The binder covered a face of an Ig-like V-type domain from the rabbit polymeric immunoglobulin receptor, a surface made of β-strands bearing aromatic and polar side chains, bordered by loops. The binder was a nanobody of 126 residues, numbered here sequentially along the chain rather than by an antibody scheme. All structures and outcomes were computed, with a model judging each interface, and none was measured.

Target sequence: RSPPVLKGFPGGSVTIRCPYNPKRSDSHLQLYLWEGSQTRHLLVDSGEGLVQKDYTGRLALFEEPGNGTFSVVLNQLTAEDEGFYWCVSDDDESLTTSVKLQIV

Starting nanobody: EVQLQASGGGLVQAGGSLRLSCAASGRTSRLRIMAWFRQAPGKEREFVTAIVPIIGKPSYTDSVKGRFTISRDNAKNTVYLEMNSLKPEDTAVYYCATDRLEETITVDDPNGYDYWGQGTQVTVSS

Co-folded model of the target and the binder:
């Protein structure tokens, strides 16, 4: 089953929404990027903040505990942001969401 | 903690086939990369193949493309390596490996993998 495609525009923004259990206050909420077919990056971690310095000022994570979701917003898009993104709580793999980001 | 057990090696004539298995136990995850590496005598471990979560397309080193196929049975937490058209240069100890999810990893870099199985010997005679 292929991940859904999320389309973005150069200079624009996208939001990836992910489920999590808000009752686990010490859980790490994470966003990963799969770059091409060979490299997986951890981009942001809720307990440690922004992990990748190349994303300074354009990537942020927000929690919505009332909805059991968190969101990751990536702005100032370029074609180099294309890839497979997924978000996860670090101790609950059943609560993961993946998308393929295309820049059109 | 993840424990990996590789099996299925043996002696086979050139042109033959083998199927290797890597069973995972402990804190397993379908989100981890599962990879096979091999090490011939006197050489460093080299990447063979990996099954990559989410994007659904395995990665293979060039020398095994078309001959080797990796697959995964999530219900059994087991990864398989089907090896066909075996050559004497495929002779090596084969290791399976996986990562801890929390770091940047390049699939063909053995230094990025945190958990390794014991190896299984594959010997291909001419």
């Amino acid at each position: 089953r292929s991940p859904p495609v999320l389309k973005g525009f150069p200079g624009g923004s996208v939001t990836i929404r992910c489920p999590y259990n808000p009752k686990r206050s010490d859980s790490h909420l994470q966003l990963y990027l799969w770059e091409g077919s060979q490299t997986r990056h951890l981009l942001v971690d809720s307990g440690e903040g922004l992990v990748q310095k190349d994303y300074t000022g354009r990537l942020a994570l927000f929690e919505e505990p009332g909805n059991g979701t968190f969101s990751v917003v990536l702005n100032q898009l370029t074609a180099e942001d294309e890839g497979f993104y997924w978000c996860v709580s670090d101790d609950d793999e059943s609560l993961t969401t993946s998308v393929k980001l295309q820049i059109v | 903690e993840v424990q990996l057990q590789a099996s299925g090696g043996g002696l086979v004539q050139a042109g033959g086939s083998l199927r290797l298995s890597c069973a995972a136990s402990g804190r397993t995850s379908r989100l981890r990369i599962m990879a096979w590496f091999r090490q011939a005598p006197g050489k460093e471990r080299e990447f063979v193949t990996a099954i990559v979560p989410i994007i659904g397309k395995p990665s293979y080193t060039d020398s095994v493309k078309g001959r080797f196929t990796i697959s995964r049975d999530n219900a059994k937490n087991t990864v398989y390596l089907e090896m066909n058209s075996l050559k004497p240069e495929d002779t090596a100890v084969y290791y399976c490996a996986t990562d801890r999810l929390e770091e940047t990893i390049t699939v063909d870099d053995p230094n990025g993998y945190d958990y390794w199985g014991q190896g299984t010997q594959v010997t291909v005679s001419s």

At the start, the nanobody's CDR1 reached target Val88 and Glu93, CDR2 lay against target Trp34, Phe84 and Trp86, and CDR3 ran along the target strand from Gln38 to His41. Every mutation was in the nanobody, and each candidate was built on the running best and compared with it.

The first candidate combined Ser29 to Arg in CDR1 with Ile54 to Asn in CDR2, and its predicted affinity was lower. Ser29 had hydrogen-bonded to target Glu93, and Ile54 had rested on target Trp86. A polar amide may be a poor partner for that ring, but the model could not place this candidate reliably.

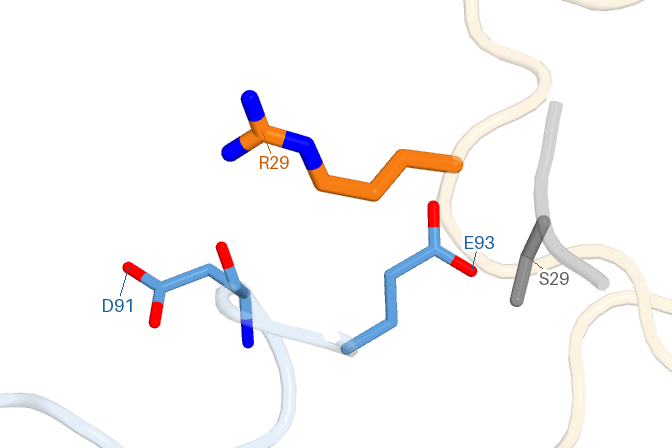
Ser29 to Arg, overlaid on the earlier pose near target Asp91 and Glu93, with the old side chain gray, the new one orange and target residues blue. Here and below, any dashes link polar atoms that lie close in one sampled model; the text goes by what most predictions agree on, which may be fewer bonds.

Arg32 to Phe in CDR1, with Ile105 to Phe and Val107 to Ala in CDR3, was predicted to weaken binding. Arg32 had no stable partner, but Ile105 and Val107 had paired backbone to backbone with target Arg40 and Gln38, their side chains lying on target Arg40 and Trp34. No dependable pose emerged, and the starting design remained the running best.

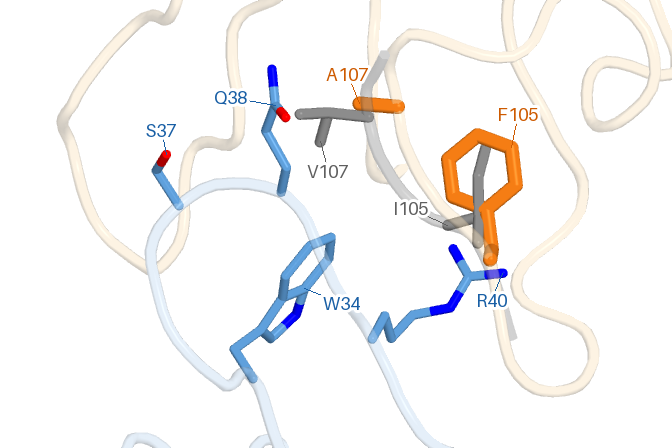
Ile105 to Phe and Val107 to Ala, with target Trp34, Gln38 and Arg40.

Next came Arg30 to Gly in CDR1, with Glu102 to Pro and Glu103 to Arg in CDR3, and predicted affinity was much higher. Gly30 gave up a backbone hydrogen bond to target Glu93, Pro102 only grazed the target, as the glutamate had, and Arg103 kept the backbone bond to target Arg40. Elsewhere, nanobody Ile54 reached target Phe84, and Arg100 took over a backbone bond to target Arg40 from Leu101, which also lost its bond to target Tyr32. These contacts hardly explain so large a gain, though removing negative charge near target Asp45 may have helped. All three mutations were carried forward.

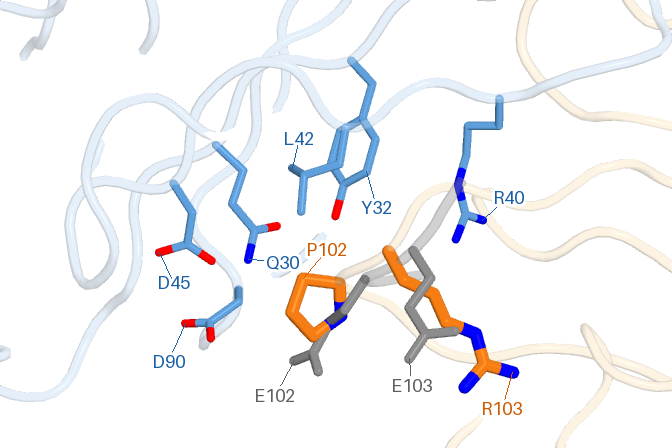
Glu102 to Pro and Glu103 to Arg, with target Gln30, Tyr32, Arg40 and Asp45.

Ile54 to Val, Ile105 to Phe and Asp108 to Asn were together predicted to be strongly deleterious, and gave no trustworthy pose. Ile54 had packed against target Phe84, Trp86 and Ser98, Ile105 against target Arg40, and Asp108 had no regular partner. A shorter side chain on the aromatic patch or a bulkier one beside the strand could each have been responsible.

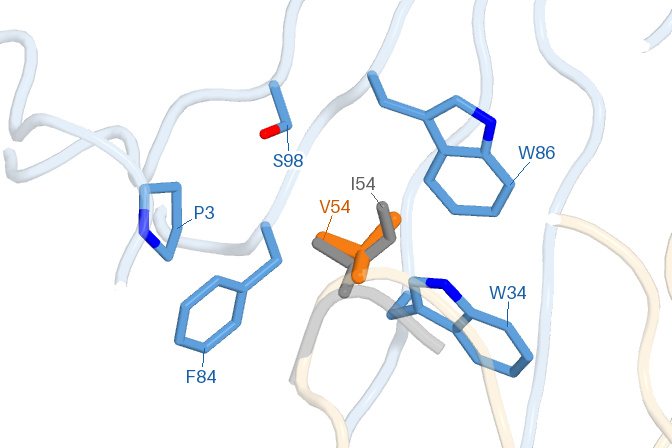
Ile54 to Val, with target Phe84, Trp86 and Ser98.

Three CDR2 mutations, Pro53 to Lys, Ile54 to Val and Lys57 to Val, were predicted to weaken binding greatly. Pro53 had lain on target Trp34 and Ile54 on the neighboring aromatics, while Lys57 only brushed target Ser37. Losing proline's rigidity may have loosened the loop, though the pose was too uncertain to tell.

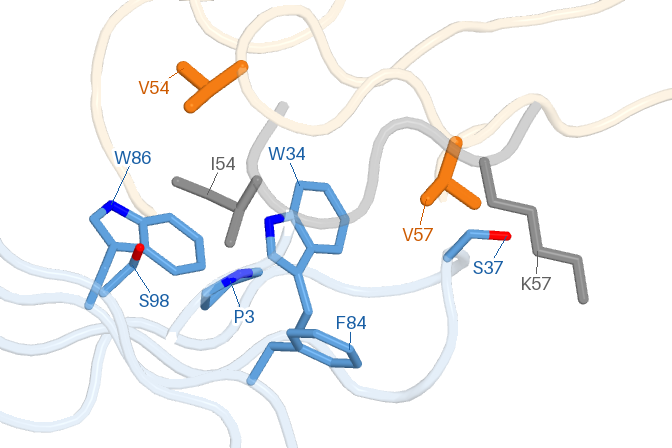
Ile54 to Val and Lys57 to Val, overlaid on the earlier pose near target Trp34, Ser37, Phe84 and Trp86.

With Arg100 to Tyr, Thr104 to Leu and Ile105 to Leu, all in CDR3, predicted affinity was far lower. Leu105 preserved the isoleucine's contacts. Leu104 still met target His41, but had no hydroxyl to continue threonine's hydrogen bond to the backbone of target Leu42. Tyr100 lost the backbone bond to target Arg40, which passed to Leu101, and nanobody Thr106 and Pro53 let go of target Thr39 and Trp34, respectively. The fit along the strand had apparently loosened.

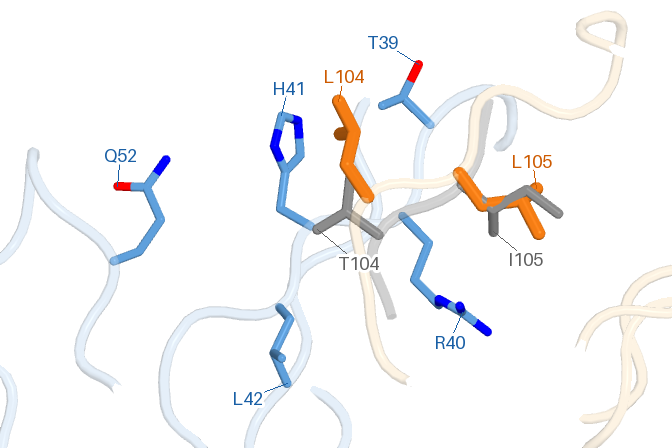
Thr104 to Leu and Ile105 to Leu, with target Arg40, His41 and Leu42.

Pairing Arg32 to Phe with Thr104 to Asp was predicted to be highly deleterious. In the running best, Arg32 formed a salt bridge with target Glu93, which Phe32 exchanged for packing on target Trp86 and Glu93. Asp104 kept both of threonine's contacts, while nanobody Leu31 left target Val88 and Arg100 lost its bond to target Arg40. The missing salt bridge was a plausible cost, although the added charge at 104 could also have mattered.

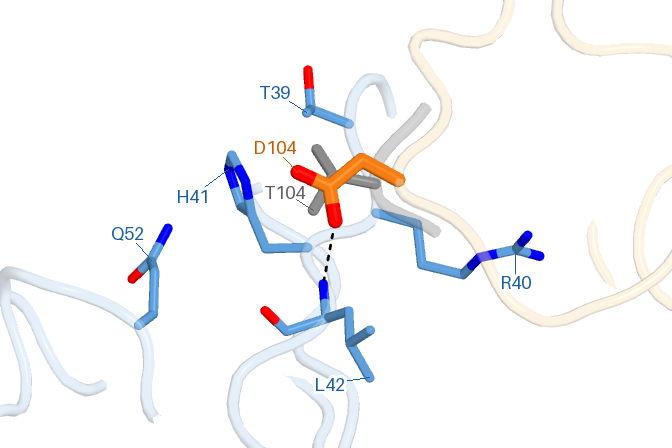
Thr104 to Asp, with target His41 and Leu42.

Arg32 to Phe was then combined with Val107 to Ala, and predicted affinity fell steeply. Phenylalanine could not supply the salt bridge to target Glu93, and alanine offered less surface where valine had met target Trp34 and Gln38. Without a reliable pose, their effects could not be separated.

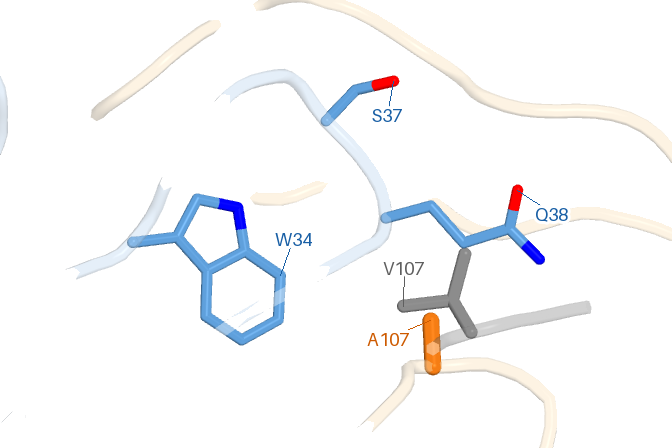
Val107 to Ala, with target Trp34, Ser37 and Gln38.

A candidate carrying Ile105 to Phe, Val107 to Ala and Gly112 to Asp was predicted to weaken binding severely, and could not be placed with confidence. Gly112 had made no lasting contact, whereas the other two positions paired with the target strand. Every candidate containing Phe105 had lost its pose, suggesting that the ring fitted badly beside target Arg40, though it was never tested alone.

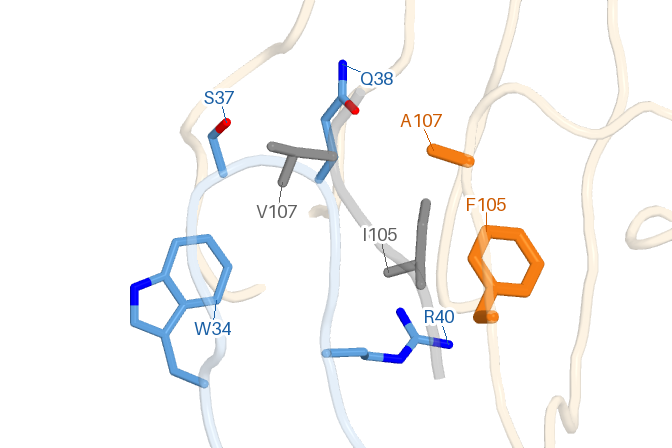
Ile105 to Phe and Val107 to Ala, with target Trp34, Gln38 and Arg40.

Lys57 to Val together with Val107 to Ala was predicted to strengthen binding. Where the lysine had skimmed target Ser37, Val57 packed on target Trp34 and Phe84 and made a backbone hydrogen bond to Trp34, as might suit a compact hydrophobic residue among aromatics. Ala107 retained valine's contacts. Nanobody Leu31 and Ile33 reached target Arg40 and Val52 reached target Trp86, while Pro53 and Ile54 lost aromatic contacts. Both mutations had appeared in unsuccessful candidates, so their value seemed to depend on their company. This became the running best.

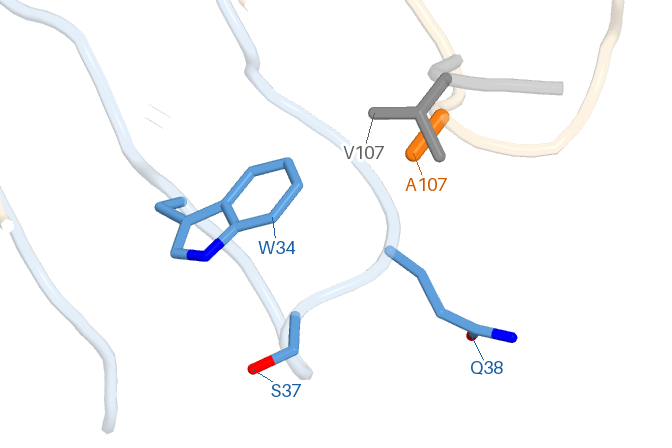
Val107 to Ala, with target Trp34, Ser37 and Gln38.

Ile33 to Leu in CDR1 and Asp99 to Asn in CDR3 gave a much lower predicted affinity and no credible pose. Ile33 had packed on target Trp34 and Arg40, and Asp99 had formed a salt bridge with that arginine. Both changes looked conservative, but one altered the branching and the other removed the charge, probably disturbing the fit around target Arg40.

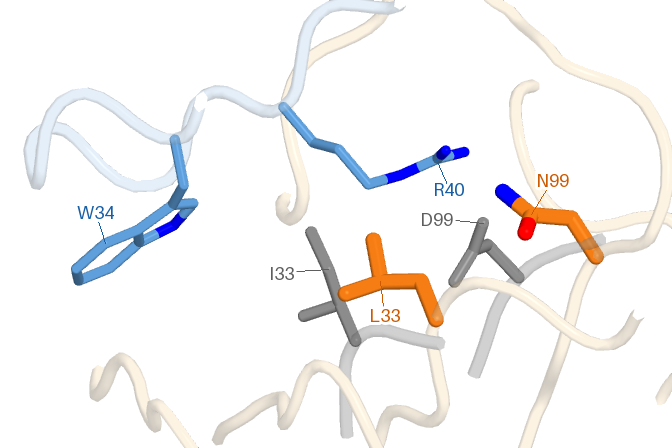
Ile33 to Leu and Asp99 to Asn, with target Trp34 and Arg40.

The combination of Arg32 to Lys and Thr104 to Tyr was predicted to be markedly deleterious. Lys32 packed on target Tyr32 and Arg40, where the arginine now made only glancing contact. Tyr104 lay on target Thr39 and His41 but lost the bond to the target Leu42 backbone. Although nanobody Ile54 regained target Trp86, Pro58, Leu101 and Ala107 each lost a contact, suggesting that the new packing came at the expense of the wider fit.

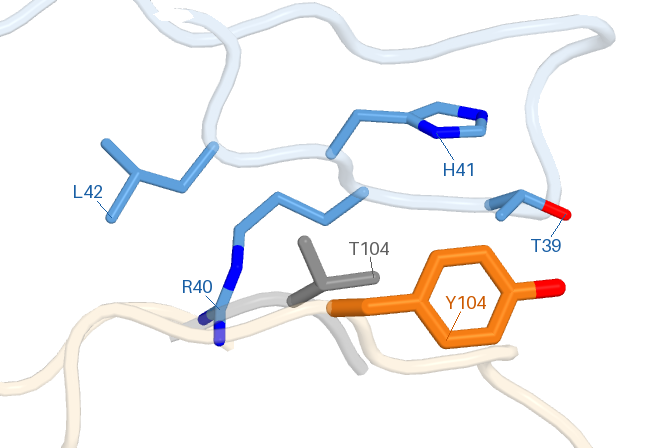
Thr104 to Tyr, with target Thr39, His41 and Leu42.

For Ile55 to Met, Thr104 to Ser and Thr106 to Leu, predicted affinity was far lower, with no well-defined pose. Ile55 had nestled against target Pro3, Phe84 and Trp86, Thr104 had engaged target His41 and Leu42, and Thr106 was only lightly in contact. Each mutation removed a β-branched residue, so added flexibility may have contributed.

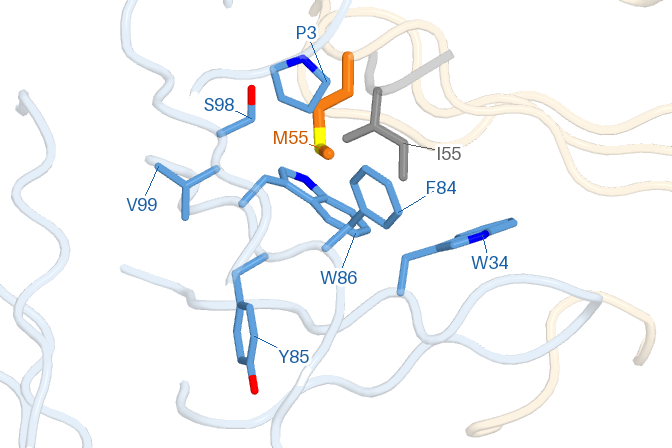
Ile55 to Met, with target Pro3, Phe84 and Trp86.

Gly30 to Ser, Pro102 to Asn and Thr106 to Asp were jointly predicted to be beneficial. Ser30 added a side-chain hydrogen bond to target Glu93 alongside the backbone bond that glycine had by then formed. Asn102 turned proline's faint contacts into hydrogen bonds with target Gln30, Asp91 and Tyr32, and Asp106 bonded to target Thr39. Nanobody Ile54 and Ser59 gained aromatic packing, while Ile33 and Leu101 each lost a contact. Small polar groups seemed to suit these polar surroundings, and all three mutations were kept.

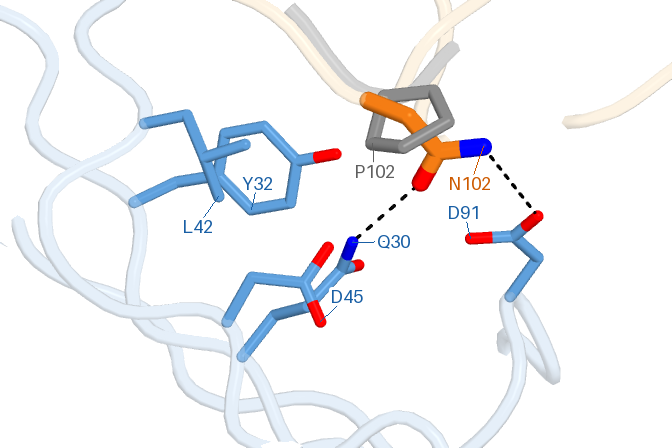
Pro102 to Asn, with target Gln30, Tyr32 and Asp91.

Leu31 to Gln, Ile33 to Pro and Thr104 to Gly were predicted to weaken binding sharply, leaving the pose unresolved. Leu31 had packed on target Val88, Asp91 and Glu93, Ile33 on target Trp34, and Thr104 on target His41. A polar replacement and two changes in backbone freedom offered several possible causes.

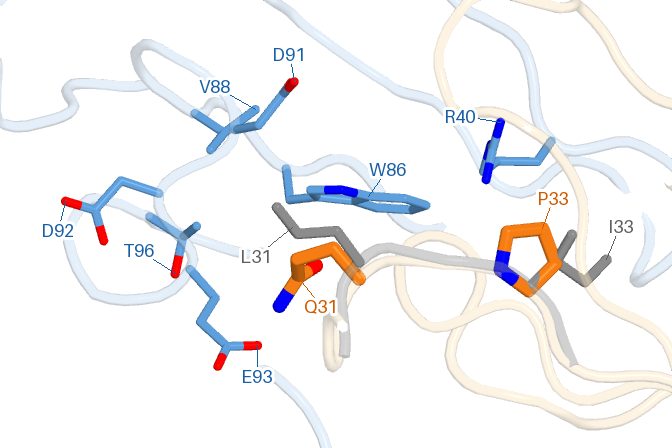
Leu31 to Gln and Ile33 to Pro, overlaid on the earlier pose near target Arg40, Val88 and Glu93.

Ser29 to Tyr, Leu31 to Phe and Asn102 to Thr lowered predicted affinity greatly. Tyr29 gained a backbone bond to target Glu93, and Phe31 spread onto target Trp86 and Thr96. Thr102, however, traded asparagine's hydrogen-bond network for a backbone bond to target Arg40, and nanobody Val57, Pro58 and Ser59 lost contacts with target Trp34 and Ser37. The larger CDR1 side chains may have displaced CDR2.

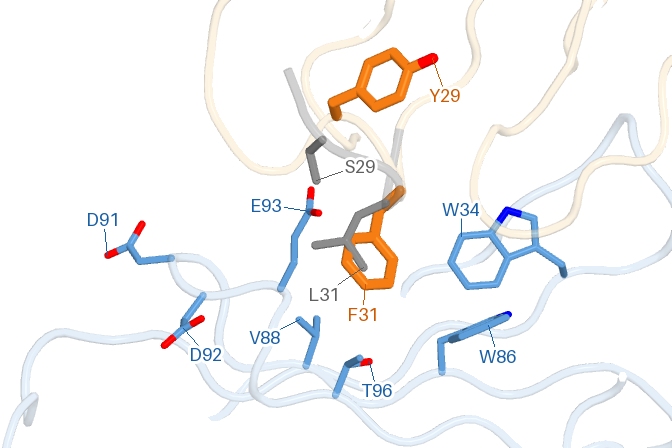
Leu31 to Phe and Ser29 to Tyr, with target Trp86, Val88, Glu93 and Thr96.

The best design overall carried Arg30 to Ser, Lys57 to Val, Glu102 to Asn, Glu103 to Arg, Thr106 to Asp and Val107 to Ala. Its interface was modelled with confidence, and its predicted affinity was much higher than at the start.

Final nanobody: EVQLQASGGGLVQAGGSLRLSCAASGRTSSLRIMAWFRQAPGKEREFVTAIVPIIGVPSYTDSVKGRFTISRDNAKNTVYLEMNSLKPEDTAVYYCATDRLNRTIDADDPNGYDYWGQGTQVTVSS

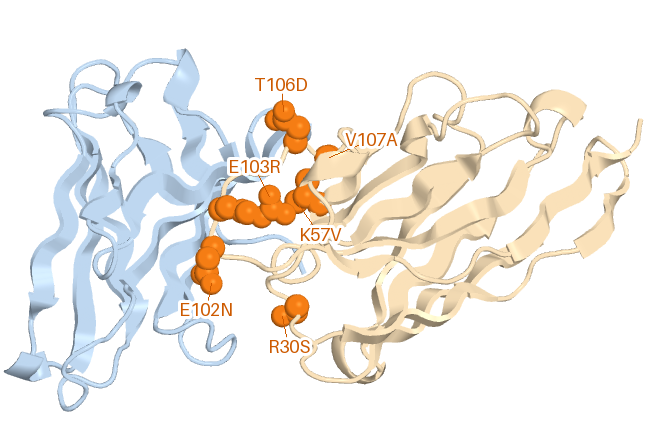
The whole final complex, with the target pale blue, the nanobody pale orange and side chains that differ from the start as orange spheres.

Since mutations always came in groups, the preferences at single positions remained inferences. The predictions favored compact aliphatic nanobody residues, Ile33, Val52, Ile54, Ile55 and Val57, against the target's aromatic patch of Trp34, Phe84 and Trp86, with Leu31 on target Val88. They favored a CDR3 paired with the target strand through Ile105 and a small hydrophobic residue at 107, with Asp99 balancing target Arg40 and Thr104 engaging target His41 and Leu42. Around that core they preferred short hydrogen-bonding side chains, Ser30 for target Glu93, Asn102 for target Gln30 and Asp91, and Asp106 for target Thr39, along with arginine rather than glutamate at 103. They argued against new aromatic rings in CDR1 or along CDR3, and against replacing nanobody Arg32, Ile54 or Thr104, since every candidate that did so was predicted to bind more weakly.